# Swaps in a nanobody against a BLUF domain-containing protein

The target was a BLUF domain-containing protein from Alphaproteobacteria.

Target sequence: MLTRLAYSSVARADLKEDDLQRIIQTCRDFNAAEEITGVLVYTGESFIQILEGTDRILDVVLAKIIADDRHYDIEILIRSEITKRAFSKWSMGFLILQDPDARRFTGLSSYSEILASLTDTWETQDSFITSCIKMLNHQMCLN

Starting nanobody, numbered sequentially: DVQLQASGGGSVQAGGSLRLSCVASQNAAGFLRMGWYRQVPGSQRERVALINFVGTTYAGSVEGRFTISRDNAKNSIYLQMNNLKPEDSAVYYCRAFAFYEYWGQGTQVTVSS

The two are predicted to dock like this:
Amino acid sequence: MLTRLAYSSVARADLKEDDLQRIIQTCRDFNAAEEITGVLVYTGESFIQILEGTDRILDVVLAKIIADDRHYDIEILIRSEITKRAFSKWSMGFLILQDPDARRFTGLSSYSEILASLTDTWETQDSFITSCIKMLNHQMCLN
Amino acid sequence: DVQLQASGGGSVQAGGSLRLSCVASQNAAGFLRMGWYRQVPGSQRERVALINFVGTTYAGSVEGRFTISRDNAKNSIYLQMNNLKPEDSAVYYCRAFAFYEYWGQGTQVTVSS
Repeated sequence: MLTRLAYSSVARADLKEDDLQRIIQTCRDFNAAEEITGVLVYTGESFIQILEGTDRILDVVLAKIIADDRHYDIEILIRSEITKRAFSKWSMGFLILQDPDARRFTGLSSYSEILASLTDTWETQDSFITSCIKMLNHQMCLN
Repeated sequence: DVQLQASGGGSVQAGGSLRLSCVASQNAAGFLRMGWYRQVPGSQRERVALINFVGTTYAGSVEGRFTISRDNAKNSIYLQMNNLKPEDSAVYYCRAFAFYEYWGQGTQVTVSS
């Protein structure tokens, strides 16, 4: 059974670019091996991660996420059965968003590529993905 | 730029009720999570109630007495507080999440014995 799990968390204040690079590589290696797809968003203060995979594998990943001391205050945003992956092209897309007033983005994955992928594969009845698209479009319109 | 405005605090005797409101400047339907937190001087903010795509959750100390709700047409969330106790006295903050965290200004709740 295919499941979508998303959470937010507060990043540790002393995270460095090297820490982020290690997080990204570890996530990509594990996700590729376990047929997990998704995206990790870092805002400078918070992480948001959206994961797609089997319930069993996502339970394993969630336990690792909870045990990771590079963030805290983990809050589940959604966990639900799905029929189709939204991030099928991505073992782990990675975005760095700046504060809401920022006019530019930095990251390893293009903001536009992820938004286009969501729009191209989006099912109109998935309210969580719709909310994500609305907020990503809002951030782009501020530019 | 999202702004949250909390209101509805005040003074009430124990056993009484208050209703807090939080109005968002932007379409609240795009928020992935909204909630209420409270803080007494000298303590960290604690989560009181949360509403997201899974449902609602409450701190154990308020469950059965407080109810969170949202009205997307009015860009608002509410906290109905019943059977108030002196321990509920705090500054209450609303919080919303949409990739960034947004906090409202606090509203003071004071419950006297």

All structures and effects on binding described here were computed, not measured.

## Round 1: Val54→Glu and Phe99→Leu

The binder's Val54 in CDR2 and Phe99 in CDR3 were swapped together. Neither had assignable contacts, since the starting nanobody could not be placed reliably on the target. The pair scored below the start and was dropped. Its placement was also uncertain, so contacts could not explain why.

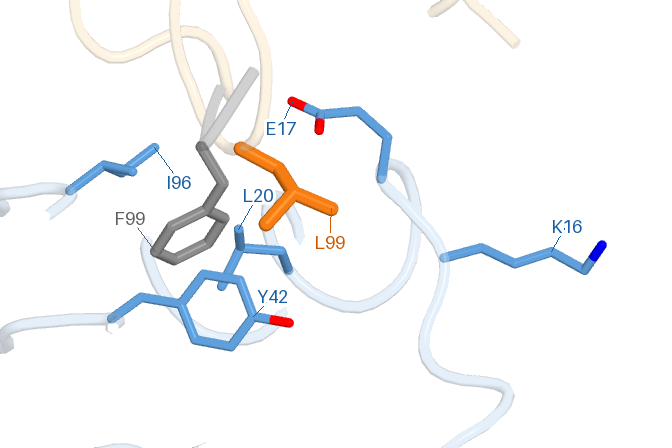
Phe99→Leu near target Lys16, Leu20 and Tyr42, with the old binder overlaid on the new pose (old side chain gray, new orange, target residues blue). Only one of the repeated predictions is pictured each time, with dashes for its possible hydrogen bonds; the text counts only contacts that most of the models share.

## Round 2: Ala29→Glu

Ala29, in the binder's CDR1, likewise had no known partners. With glutamate there, computed binding went up, and this became the working design. Glu29 lay against target Lys134, formed a salt bridge with it and made a backbone hydrogen bond to target Ser131. The charge pair probably helped locate the loop on that helix.

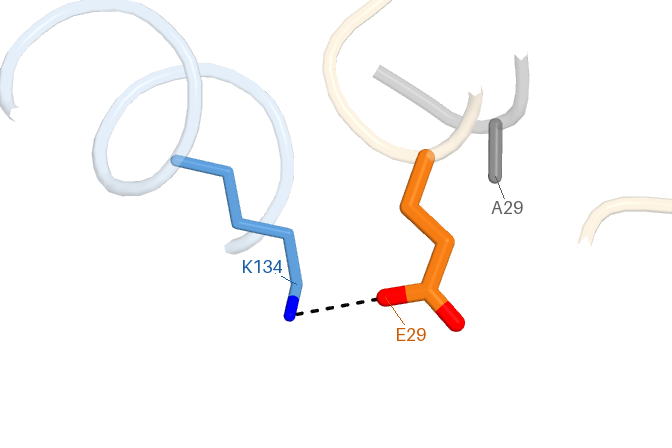
Ala29→Glu beside target Lys134.

## Round 3: Phe99→Leu

The binder's Phe99, now resting against target Ile48, Leu97, Met135 and Leu136, was swapped alone. The modelled interaction got much stronger, and the swap was kept.

Leu99 retained those partners and added target Thr43 and Gln139, while binder Leu32 reached target Met135. The Glu29 salt bridge and binder Tyr100's contact with target Gln139 were lost. A smaller, branched side chain may have fitted this mostly hydrophobic patch better. Round 1 had shown no such benefit, but there Leu99 came with Glu54 and without Glu29.

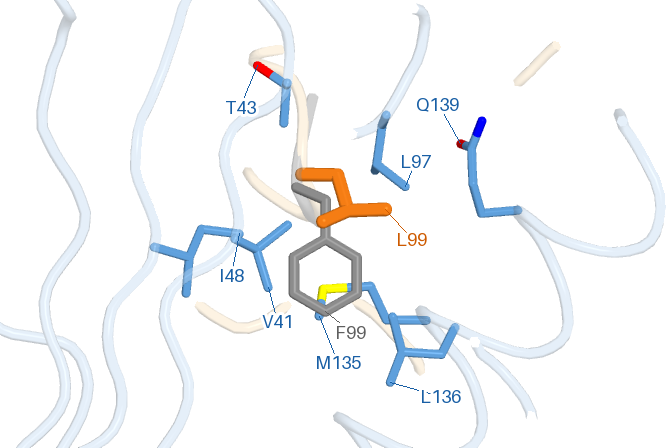
Phe99→Leu among target Thr43, Ile48, Leu97, Met135, Leu136 and Gln139.

## Round 4: Val54→Ala

In CDR2, the binder's Val54 touched target Ile78. Trimming it to alanine left computed binding essentially unchanged, and valine stayed. Ala54 gave up that contact but made a backbone-to-backbone hydrogen bond with target Leu77, suggesting that side-chain bulk mattered little here.

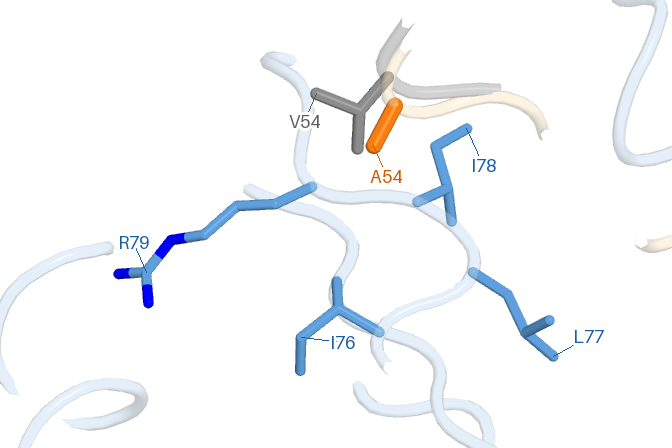
Val54→Ala alongside target Ile76, Leu77, Ile78 and Arg79.

## Round 5: Leu32→Phe

Leu32 of the binder's CDR1 sat among target Leu77, Phe128, Ser131 and Met135. Phenylalanine was strongly disfavored by the calculation and was discarded. The variant had no dependable pose, perhaps because a rigid ring could not fit where leucine had spanned the target's strand and helix.

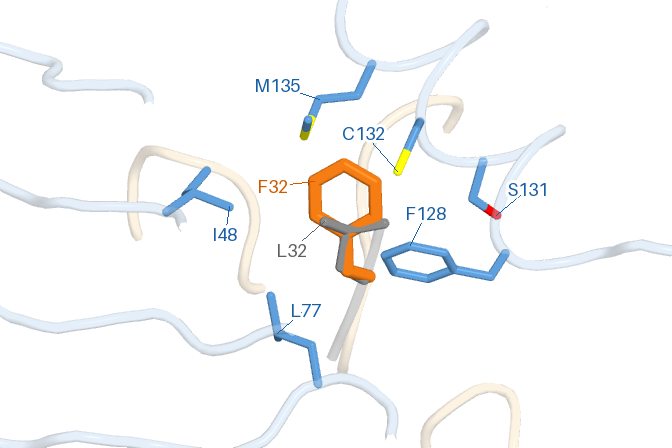
Leu32→Phe overlaid on the earlier pose, near target Leu77, Phe128, Ser131 and Met135.

## Round 6: Phe53→Leu

The binder's Phe53, in CDR2, shared a backbone hydrogen bond with target Leu77 and lay against target Ile78, Ser127, Phe128 and Ser131. The leucine variant scored far below the working design, which kept Phe53. No reliable placement remained. Leucine preserved the hydrophobic character but probably could not cover the same surface as the broad ring.

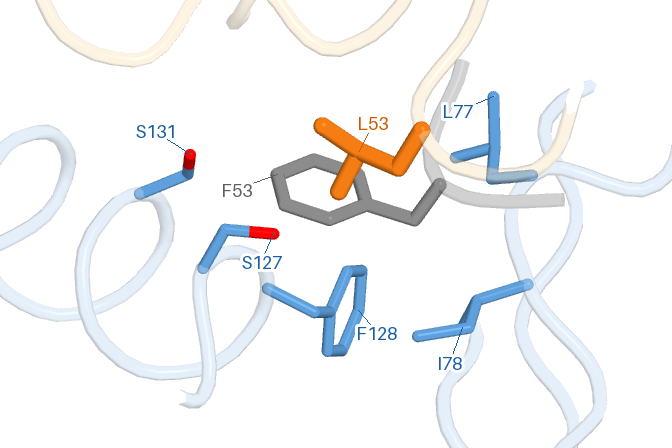
Phe53→Leu with target Leu77, Ile78, Ser127, Phe128 and Ser131.

## Round 7: Ala98→Val

Valine replaced the binder's Ala98, a CDR3 residue touching target Met135. This was predicted to destabilize the complex greatly and was not kept. New contacts could not be assigned, but valine's extra methyl groups may have crowded a close approach to the helix.

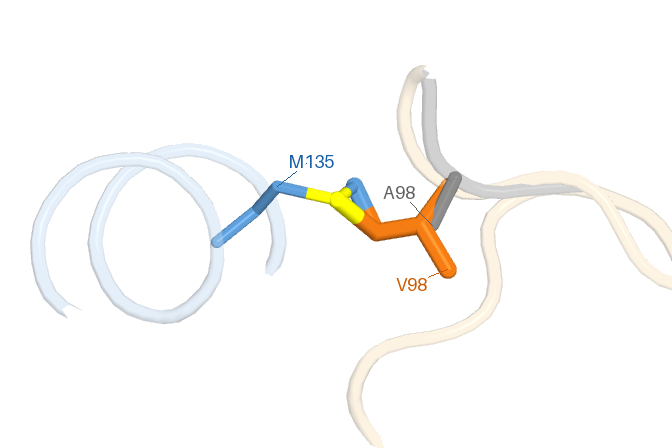
Ala98→Val next to target Met135.

## Round 8: Arg33→Pro

Arg33 in the binder's CDR1 hydrogen-bonded to target Ser8 and lay against target Glu75 in a salt bridge. With proline, computed binding went down sharply, so arginine remained. The pose became uncertain. Proline offers no hydrogen-bond donor and restricts the backbone, and either property could have been responsible.

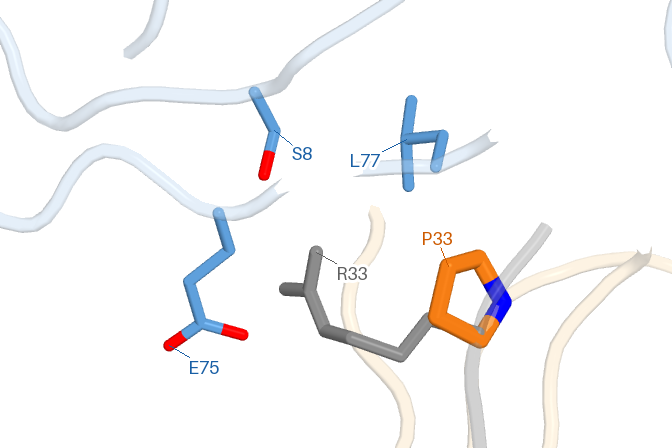
Arg33→Pro overlaid on the earlier pose, near target Ser8, Glu75 and Leu77.

## Round 9: Arg33→Phe

The same arginine, still paired with target Ser8 and Glu75, was swapped for phenylalanine. The calculation heavily disfavored the change, and it was set aside. Again the binder had no settled position. Since phenylalanine lacks proline's backbone restriction, the loss of a polar partner for Glu75 was a plausible shared cause.

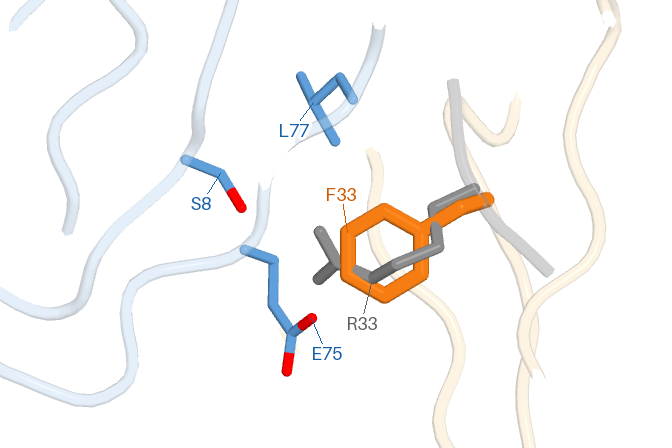
Arg33→Phe with target Ser8, Glu75 and Leu77.

## Round 10: Gly30→Ile and Phe97→Leu

The binder's Gly30 in CDR1 only grazed target Ser131, Lys134 and Met135, while its Phe97 in CDR3 contacted target Ser8, Ile48 and Leu77. Together the swaps were predicted to stabilize the complex, and both entered the working design.

Ile30 settled against target Lys134, Met135 and His138, and binder Leu97 still touched target Ile48 and Leu77. Among other shifts, the Glu29 salt bridge returned, binder Tyr100 met target Leu97, and binder Arg33 lost its bond to target Ser8. Filling space beside the helix may have helped, but neither swap was tested alone.

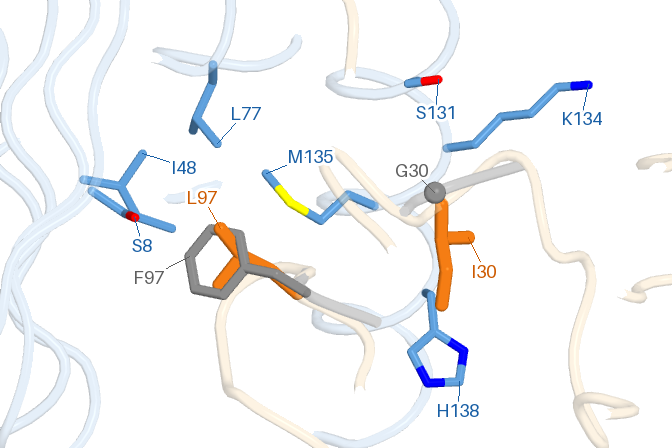
Gly30→Ile and Phe97→Leu with target Ile48, Leu77, Lys134, Met135 and His138.

## Round 11: Glu101→Arg

Glu101 in the binder's CDR3 had no consistent partner on the target. When its charge was reversed, the modelled interaction got weaker, so glutamate was retained.

Arg101 nevertheless formed salt bridges with target Asp73 and Glu75, along with hydrogen bonds to target Ser8 and Asp73. Meanwhile CDR2's contacts shifted: binder Asn52 changed hydrogen-bond partners, and Phe53 lost its backbone bond to target Leu77. That disturbance may have outweighed the new charge pairs.

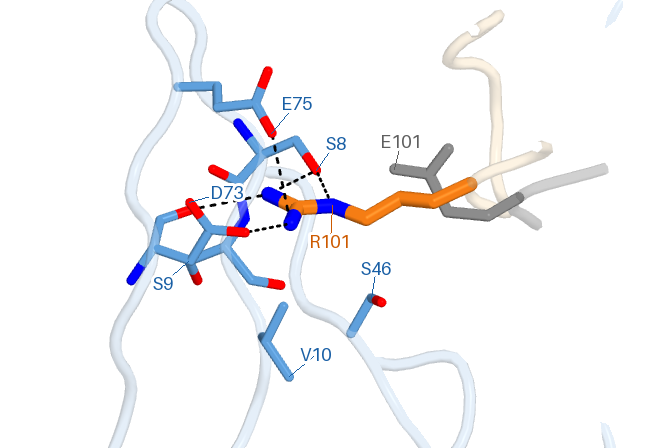
Glu101→Arg near target Ser8, Ser9, Val10, Asp73 and Glu75.

## Round 12: Leu97→Trp

The binder's Leu97, lying against target Ile48 and Leu77, was enlarged to tryptophan. Computed binding fell steeply, and leucine stayed. Trp97 made no lasting target contact. Since this site had accommodated both phenylalanine and leucine, the double ring was probably too large.

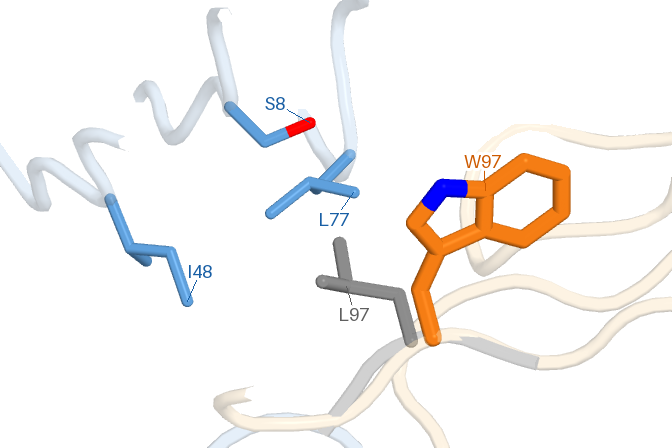
Leu97→Trp with target Ser8, Ile48 and Leu77.

## Round 13: Ala98→Tyr

Tyrosine took the place of the binder's Ala98 beside target Met135. The variant scored far below the working design and was dropped. As with valine, no trustworthy pose emerged, which supported the inference that this position had little spare room.

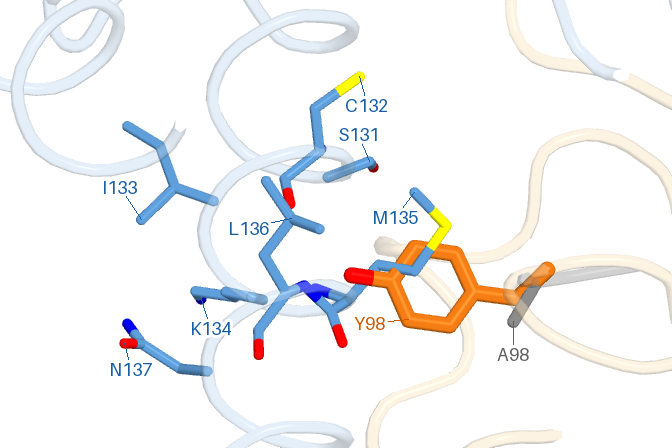
Ala98→Tyr overlaid on the earlier pose, beside target Ser131 through Asn137.

## Round 14: Glu29→Pro

The binder's Glu29 held a salt bridge to target Lys134 and a backbone hydrogen bond to target Ser131. Proline made the modelled interaction much weaker and was rejected. Pro29 touched only target His138, and neighboring Ile30 lost contact with target Met135 and His138. Removing the charge while constraining the backbone likely loosened CDR1 from the helix.

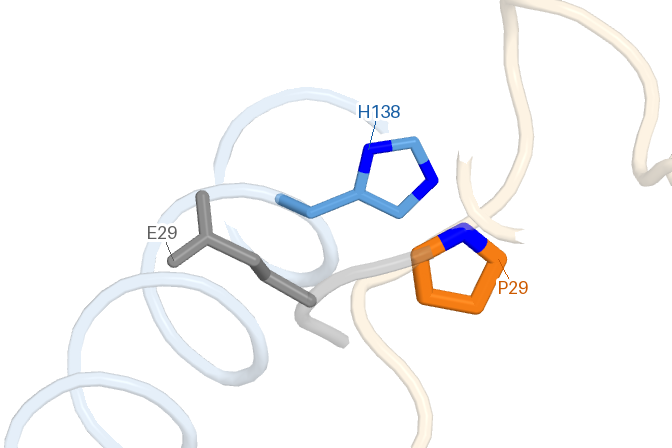
Glu29→Pro near target His138, with the old binder overlaid on the new pose.

## Round 15: Arg33→Ser

By now the binder's Arg33 contacted only target Glu75, its salt-bridge partner. Serine was favored by the calculation and carried forward.

Ser33 hydrogen-bonded to Glu75, binder Arg95 took over the salt bridge, and framework Arg47 bonded to the backbone of target Asp73 and Ile74. Unlike proline and phenylalanine, tried in an earlier design, serine may have satisfied Glu75 while leaving room for these other arginines.

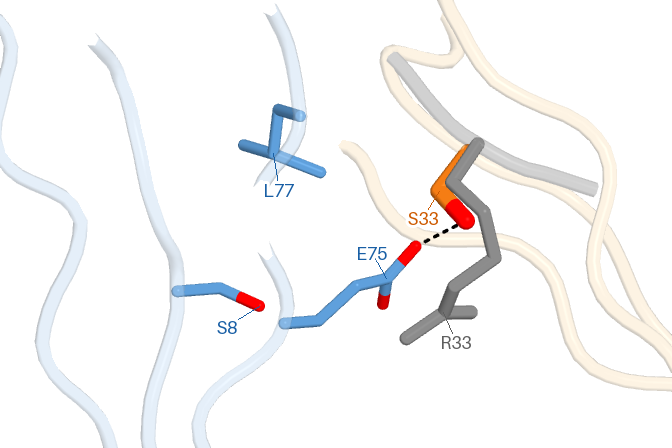
Arg33→Ser with target Ser8, Glu75 and Leu77.

## What this target wants from a binder

The best design carried Ala29→Glu, Gly30→Ile, Arg33→Ser, Phe97→Leu and Phe99→Leu. It scored far above the start, with a confidently predicted interface.

Final sequence: DVQLQASGGGSVQAGGSLRLSCVASQNAEIFLSMGWYRQVPGSQRERVALINFVGTTYAGSVEGRFTISRDNAKNSIYLQMNNLKPEDSAVYYCRALALYEYWGQGTQVTVSS

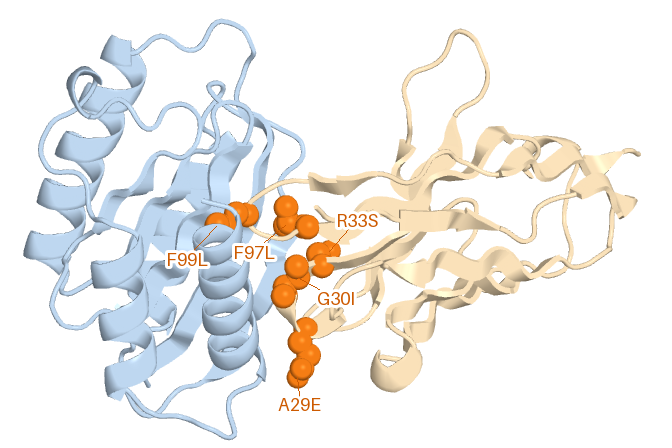
The final complex, with the target pale blue, the binder pale orange and side chains that differ from the start as orange spheres.

The predictions favored closely fitted hydrophobic side chains across the target surface around Leu77, Phe128 and Met135. On the binder, that meant leucine at 32 and 99, phenylalanine at 53 and a small alanine at 98, with Ile30 and Leu97 supported only as a pair. Position 54 accepted valine or alanine.

For the target's charged residues, the calculation favored binder Glu29 facing Lys134, and a small polar residue at binder position 33 facing Glu75, with binder Arg95 supplying the opposite charge. It disfavored extra bulk at binder positions 32, 97 and 98, leucine at 53, proline at 29 or 33, phenylalanine at 33, and arginine at 101, whose new contacts came with a disturbed CDR2.